Client: The target is the putative ATP-dependent RNA helicase TDRD12 from Bombyx mori.

Target sequence: LSKPKICWSQNKNTVKLKILIAGIEDYKLKIEDRAVAFSANHCDVEYGFKLELYGVVDVNKSRHSNKGQYVLVTMTKLMCRNWLALT

Starting antibody Fv: VH: QVQLVQSGAEVKKPGASVKVSCKAFGYTFTGHYMHWVRQAPGQGLEWVGFINPNEGFTNYAQKFQGRVTMTRDTSISTAYMELSRLRSDDTAVYYCARWDEKWDEGAFDVWGQGTMVTVSS VL: DIQMTQSPSSVSASVGDRVTIACRASQDISSYLNWYQQRPGKAPQLLIYASSSLQSGVPSRFSGSGSGTDFTLTINSLQPEDFATYYCQQYSHRPYTFGGGTKLEIK

Structure prediction before any mutation:
Amino acid sequence: LSKPKICWSQNKNTVKLKILIAGIEDYKLKIEDRAVAFSANHCDVEYGFKLELYGVVDVNKSRHSNKGQYVLVTMTKLMCRNWLALT
Amino acid sequence: QVQLVQSGAEVKKPGASVKVSCKAFGYTFTGHYMHWVRQAPGQGLEWVGFINPNEGFTNYAQKFQGRVTMTRDTSISTAYMELSRLRSDDTAVYYCARWDEKWDEGAFDVWGQGTMVTVSS
Amino acid sequence: DIQMTQSPSSVSASVGDRVTIACRASQDISSYLNWYQQRPGKAPQLLIYASSSLQSGVPSRFSGSGSGTDFTLTINSLQPEDFATYYCQQYSHRPYTFGGGTKLEIK
């Protein structure tokens, strides 16, 4: 199972995660209150990961989209504070 | 002085193919995705797709899948778009446009001058 | 695909007027919206990115606002060079899509 490159950023209210796979057609992404999981099949390669998050997110206010060049995950923090790390 | 210079106008018959070039100047060609956008006469803008010029990965709007091929030659900083099985409704100005992005905020910050492709019998 | 609806399709205005152009997305696109100006016979040029950020070199009379589904471009104190067609464009989801355009004409 290949792990795609990821990068992330934050402000006090949100955590954004970029999953750096260009051109995927389909993927599965699950956001839980303290975890995020990703999987996709692309060009005969199976990709996936699960991250245990540093803080708690509001699942109902979190979203994701395929921006073409990457998949963007935007997670709303439950507590408006900077995290020390992603995980 | 970032600049994109496209090849000249083309007149084609239905069923033919066209290949448009876009040469980049003034920046590291492989550092930005190159997109193609078309505009039929008197109409709005329509996204065709992009190429990552570093790796050659492409992504096409579904409407063009199977008829468009985007390539590049990094040695001459040039991107190409080829559209096959041309129809009269492919008549349009075809633009290349550089996608400039800071983290998640991006835009087409530099456009080529456009290449008119006319498909007529 | 995300449909982008611009209104009005055309507007006539005088130099010095304030003009507002609307753009509505068929679903939430956050602030992933750009505005472009296209003068007749020319390629589009970037005006506004990320809904409200002014591109370098663009006059301050241009401004953008909105997030989610409803966005506006405002031109304060219209100048002769502003007579052009304006397009919004979303980049939240592929395929990237443009509004139908708003043609700004001199009265």

Consultant: All the structures and outcomes we discuss are computed predictions, unverified by measurement.

Client: Judge the first trial, L:Arg94 to Tyr, numbering sequentially along the light (L:) and heavy (H:) chains. Does binding drop?

Consultant: No, it is predicted to hold steady, so Arg stays. In CDR-L3, Arg forms a salt bridge with target Glu25 and a hydrogen bond to the target Ile24 backbone. Tyr gives up both, but keeps the backbone hydrogen bond with target Asn66 and the packing on Asn66 and Gly68. New contacts elsewhere, including a hydrogen bond from H:Trp103 to target Ser9, may compensate.

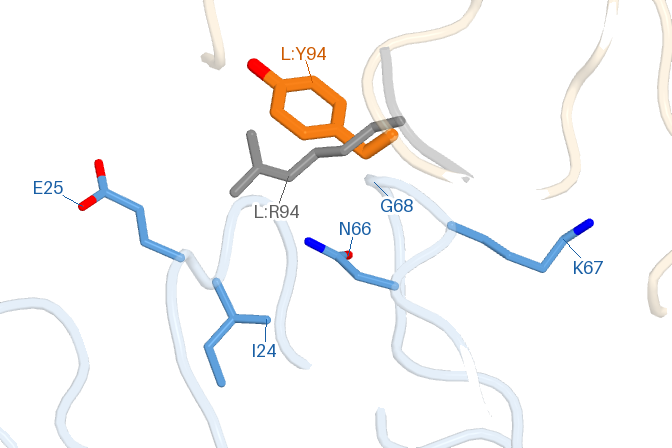
L:Arg94 to Tyr, with the old side chain gray, the new one orange, and target residues including Glu25, Asn66 and Gly68 blue. The close-ups each come from a single predicted structure, whose polar contacts are dashed; a bond that most other predictions lack is treated as absent in the text.

Client: Rate H:Glu101 to Arg for its effect on binding.

Consultant: Very harmful, by prediction. This CDR-H3 Glu rests against target Tyr70 and hydrogen-bonds to it. With Arg, the antibody cannot be placed reliably, so its contacts are unknown. A long, positive side chain may be unwelcome near target Lys18.

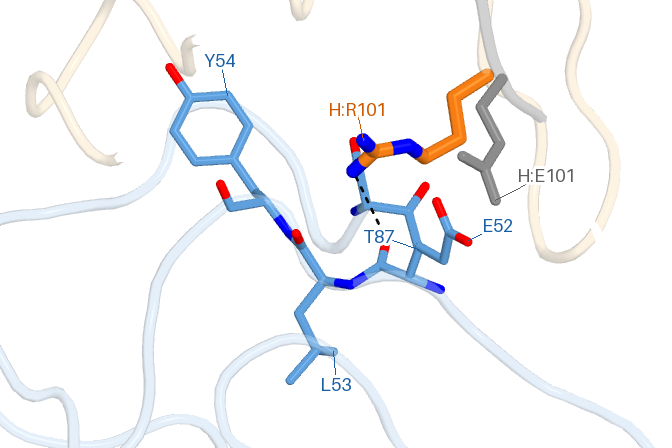
H:Glu101 to Arg, with the old binder overlaid on the new pose and target Glu52, Leu53, Tyr54 and Thr87 shown.

Client: Is the L:Arg94 to Glu version a better binder than the best design so far?

Consultant: No, it is modelled as poorer. Glu keeps the backbone bond with target Asn66 and the contact with Gly68, but loses the packing on Asn66 and the links to Ile24 and Glu25. Tyr loses those links without penalty, so the likelier costs are reduced packing and a negative charge near target Glu25.

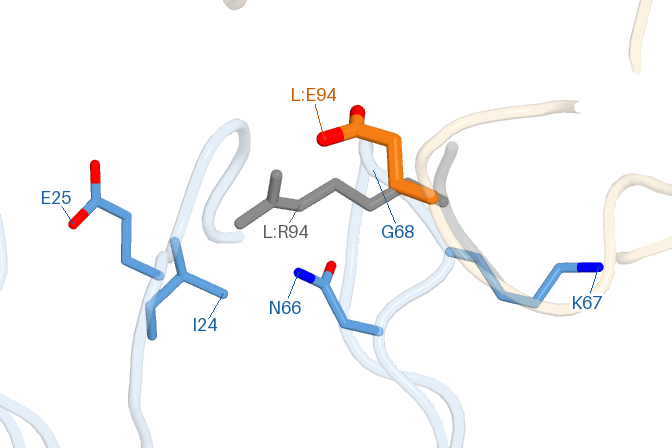
L:Arg94 to Glu, with target Ile24, Glu25, Asn66 and Gly68.

Client: Is L:Arg94 to Phe worth synthesizing if my goal is tighter binding?

Consultant: Yes, predicted binding improves, and Phe is carried forward. It also gives up target Ile24 and Glu25, but keeps the backbone bond and lies along target Asn66, Lys67 and Gly68, with Lys67 a new contact. A nonpolar ring seems to suit this stretch. Tyr lacks that Lys67 contact, perhaps because its hydroxyl changes how the ring sits.

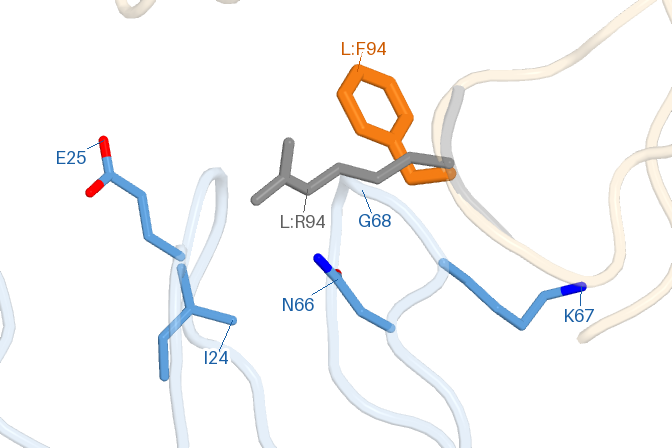
L:Arg94 to Phe, with target Glu25, Asn66, Lys67 and Gly68.

Client: Does L:Tyr91 to Asn make the antibody less effective at binding?

Consultant: No, it is expected to be more effective, and Asn is kept. Both residues hydrogen-bond to target Lys67 through the CDR-L3 backbone, so the contacts do not explain the gain.

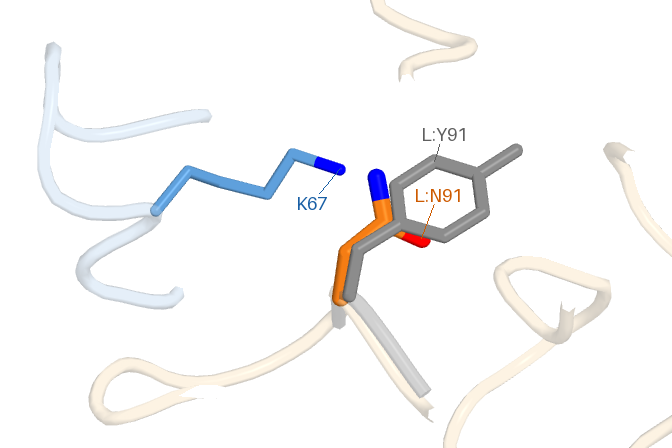
L:Tyr91 to Asn, beside target Lys67.

Client: Is binding better after H:Asp104 to Trp, or not?

Consultant: It is predicted to be far worse. This CDR-H3 Asp makes a salt bridge with target Lys16 and a backbone hydrogen bond to target Lys67. The Trp variant yields no dependable arrangement of the complex. Losing the negative charge, adding a bulky ring, or both could be responsible.

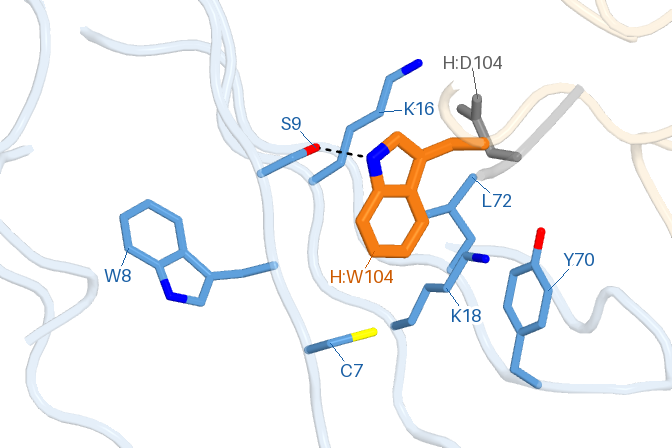
H:Asp104 to Trp, with target Ser9, Lys16, Lys18 and Leu72.

Client: Judge H:Tyr33 to Trp. Does binding drop?

Consultant: No, computed binding climbs slightly, making this the best design so far. In CDR-H1, Tyr lies against target Gln69. Trp keeps that contact and also reaches target Ala22, so its larger ring probably helps by spanning two target loops.

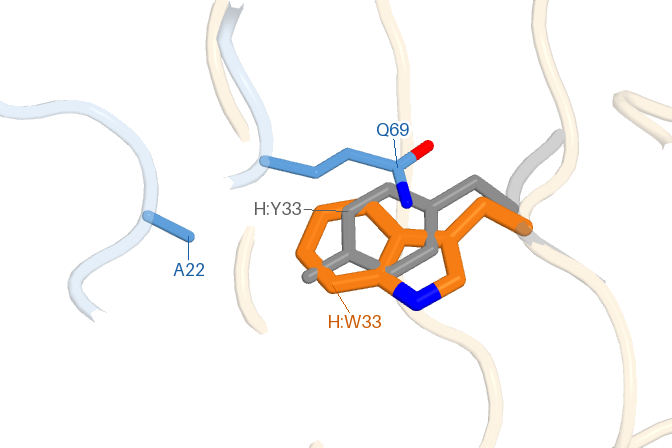
H:Tyr33 to Trp, with target Ala22 and Gln69.

Client: How would you rate L:Ser92 to Met?

Consultant: Neutral, by prediction, so Ser stays. This CDR-L3 position hydrogen-bonds through its backbone to target Ser65. Met preserves that bond and adds packing on target Arg63 and Ser65. However, L:Tyr32 loses its packing on target Leu72, as does L:His93 on Ser65, which may cancel the benefit.

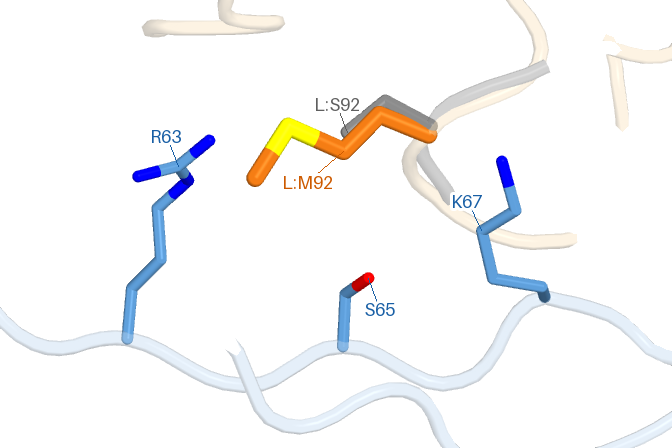
L:Ser92 to Met, with target Arg63, Ser65 and Lys67.

Client: Does L:Ser92 to Asp give a better binder than the best design so far?

Consultant: No, they are modelled as on par, and Ser remains. Asp keeps the backbone bond, adds another hydrogen bond to target Ser65, and forms salt bridges with target Arg63 and Lys67. Meanwhile, H:Asp104 loses its backbone bond to Lys67. Charged groups must shed water to pair up, which may also offset the new bridges.

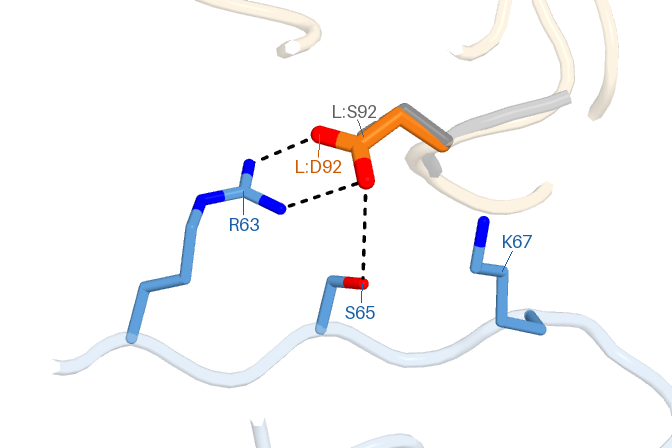
L:Ser92 to Asp, with target Arg63, Ser65 and Lys67.

Client: For tighter binding, is L:Ser92 to Tyr worth making?

Consultant: Probably not, since predicted binding is about the same. Tyr adds contact with target Arg63 and Ser65, and neighbouring L:His93 gains hydrogen bonds. The heavy chain, though, loses packing on target Ala22, Gly68 and Cys7. It looks like an even trade, and the mutation is set aside.

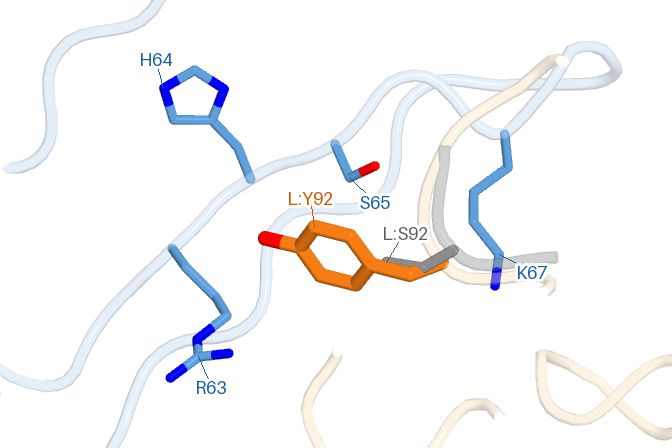
L:Ser92 to Tyr, with target Arg63, His64 and Ser65.

Client: Does L:Ser92 to Trp render the binder less effective?

Consultant: No, more effective in the prediction, and Trp is carried forward. It retains the backbone bond and covers target Arg63, His64 and Ser65. L:Asp28 also engages Arg63, and L:His93 hydrogen-bonds to Ser65, though some packing is lost elsewhere. Of the residues tried here, only Trp packs against His64, suggesting that broad coverage of this strand matters.

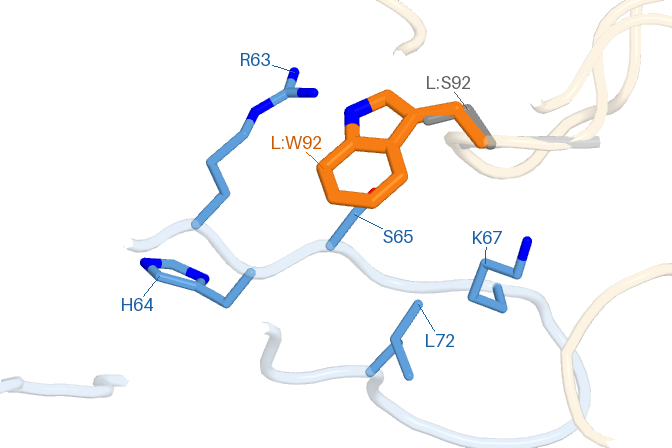
L:Ser92 to Trp, with target Arg63, His64, Ser65 and Leu72.

Client: Is binding better after H:Trp33 to Asn?

Consultant: No, it is expected to be worse, so Trp stays. The small Asn loses target Ala22 and only grazes Gln69. H:Asn52 and H:Phe57 pick up contacts with Gln69, but CDR-H3 loses contacts with target Cys7 and Lys67. With Trp ahead of both Tyr and Asn, this position appears to reward a large ring.

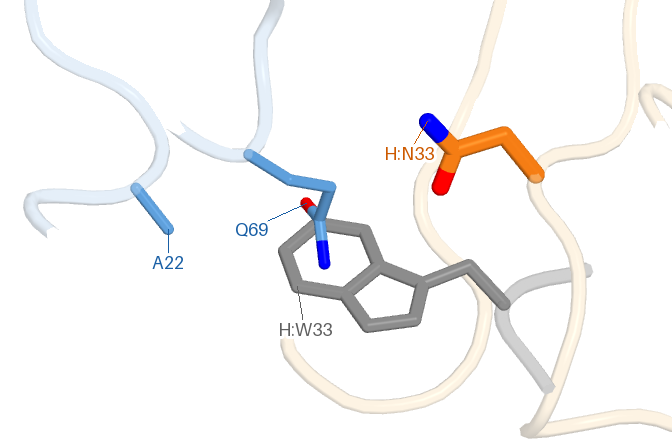
H:Trp33 to Asn, with target Ala22 and Gln69.

Client: Judge the H:Phe50 to His trial. Does binding fall?

Consultant: No, modelled binding holds steady, and Phe is retained. In the best design so far, this CDR-H2 Phe only brushes target Gly68, and His makes no consistent target contact. There is probably little to lose.

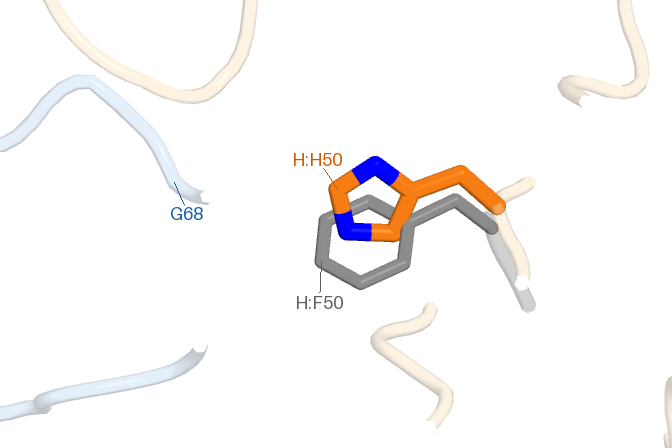
H:Phe50 to His, with target Gly68.

Client: Rate the mutation H:Phe50 to Trp.

Consultant: Slightly beneficial, by prediction, and it is kept. Trp settles against target Gly68 and Gln69, although L:Phe94 loses its packing on target Asn66. The larger ring seems to close a gap that Phe and His leave open.

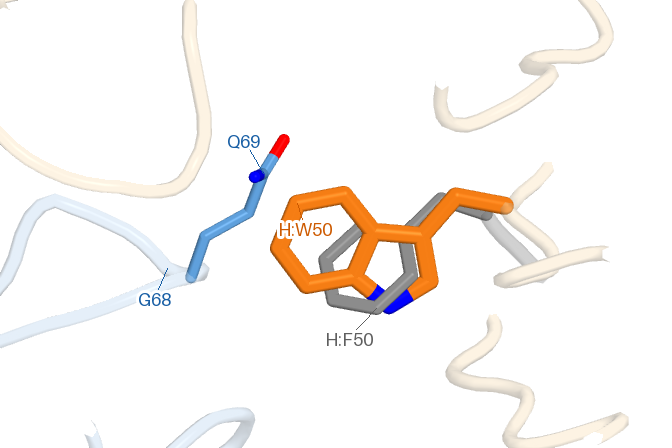
H:Phe50 to Trp, with target Gly68 and Gln69.

Client: Is the H:Asp104 to Phe version better than the best design so far?

Consultant: No, it is predicted to be a far poorer binder. Phe touches target Ser9, Lys16, Lys18 and Leu72, but forfeits the salt bridge to Lys16 and the backbone bond to Lys67. H:Trp50 also leaves target Gly68 and Gln69. New salt bridges from H:Glu101 and H:Glu105 do not rescue the design. Since Trp also fares badly here, the site appears to need a small acidic residue.

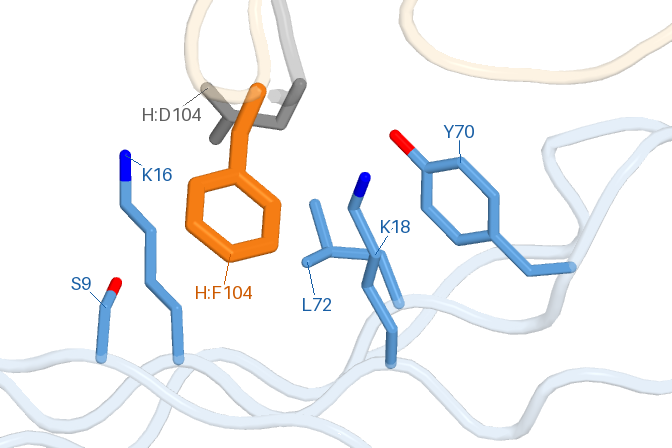
H:Asp104 to Phe, with target Ser9, Lys16, Lys18 and Leu72.

Client: Is H:Glu101 to Ile worth synthesizing for tighter binding?

Consultant: Probably not, as computed binding looks unchanged, and Glu stays. Ile loses the hydrogen bond to target Tyr70 and only skims Lys18, Gln69 and Tyr70, while H:Asp104 gains a backbone bond to Tyr70. The acid therefore seems dispensable, and the trouble with Arg more likely comes from its own charge or length.

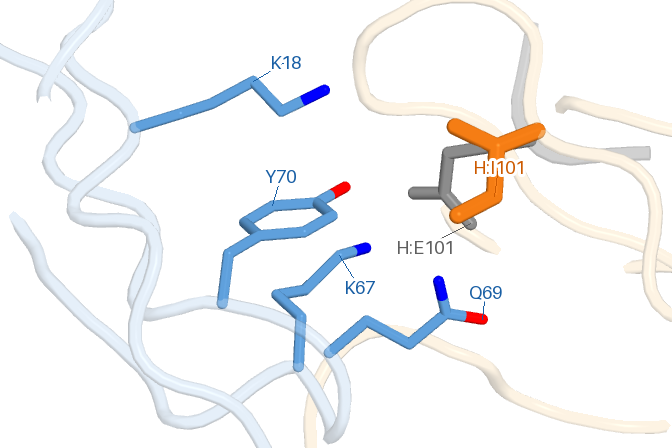
H:Glu101 to Ile, with target Lys18, Gln69 and Tyr70.

Client: Does L:Tyr32 to Arg make the binder less effective?

Consultant: Yes, far less effective in the prediction, so Tyr stays. This CDR-L1 Tyr makes only glancing contact with target Lys16, Lys67, Leu72 and Thr74. With Arg, the complex is too uncertain to read contacts from. Repulsion from the two lysines is a plausible cause.

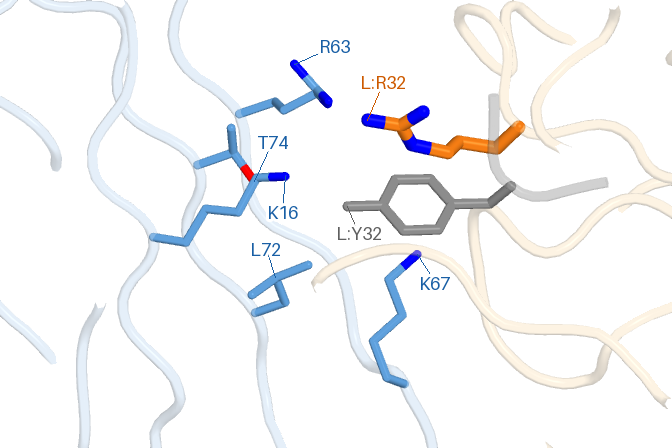
L:Tyr32 to Arg, with target Lys16, Arg63, Lys67, Leu72 and Thr74.

Client: Which design is best overall?

Consultant: The one combining H:Tyr33 to Trp, H:Phe50 to Trp, L:Tyr91 to Asn, L:Ser92 to Trp and L:Arg94 to Phe. It is predicted to bind far better than the start, and its interface is modelled with confidence.

Its sequence: VH: QVQLVQSGAEVKKPGASVKVSCKAFGYTFTGHWMHWVRQAPGQGLEWVGWINPNEGFTNYAQKFQGRVTMTRDTSISTAYMELSRLRSDDTAVYYCARWDEKWDEGAFDVWGQGTMVTVSS VL: DIQMTQSPSSVSASVGDRVTIACRASQDISSYLNWYQQRPGKAPQLLIYASSSLQSGVPSRFSGSGSGTDFTLTINSLQPEDFATYYCQQNWHFPYTFGGGTKLEIK

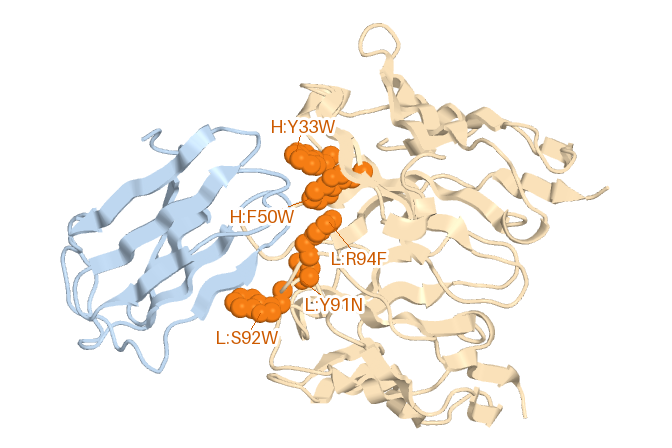
The whole final complex, with the target pale blue, the binder pale orange, and side chains that differ from the start as orange spheres.

Client: What does this target want from a binder?

Consultant: The predictions favor aromatic surfaces and backbone hydrogen bonds along target Arg63 to Tyr70. L:Trp92 covers the strand, L:Phe94 lies on the following loop, and H:Trp33 and H:Trp50 give smaller gains around target Gln69. The particular ring matters, since Tyr brings no gain at either of those light-chain positions. L:Asn91 is also favored, for unclear reasons.

In CDR-H3, H:Trp103 rests on target Trp8, Ser9, Lys16 and Lys18, though no trial tests it. Beside it, the predictions strongly favor the small, acidic H:Asp104 paired with target Lys16, whereas H:Glu101 can give way to Ile.

They argue against large rings in place of H:Asp104, Arg in place of H:Glu101 or L:Tyr32 near the target's lysines, an acid in place of L:Phe94, and a small polar residue in place of H:Trp33. Extra contacts alone do not ensure better predicted binding, so weigh each against what the rest of the interface loses.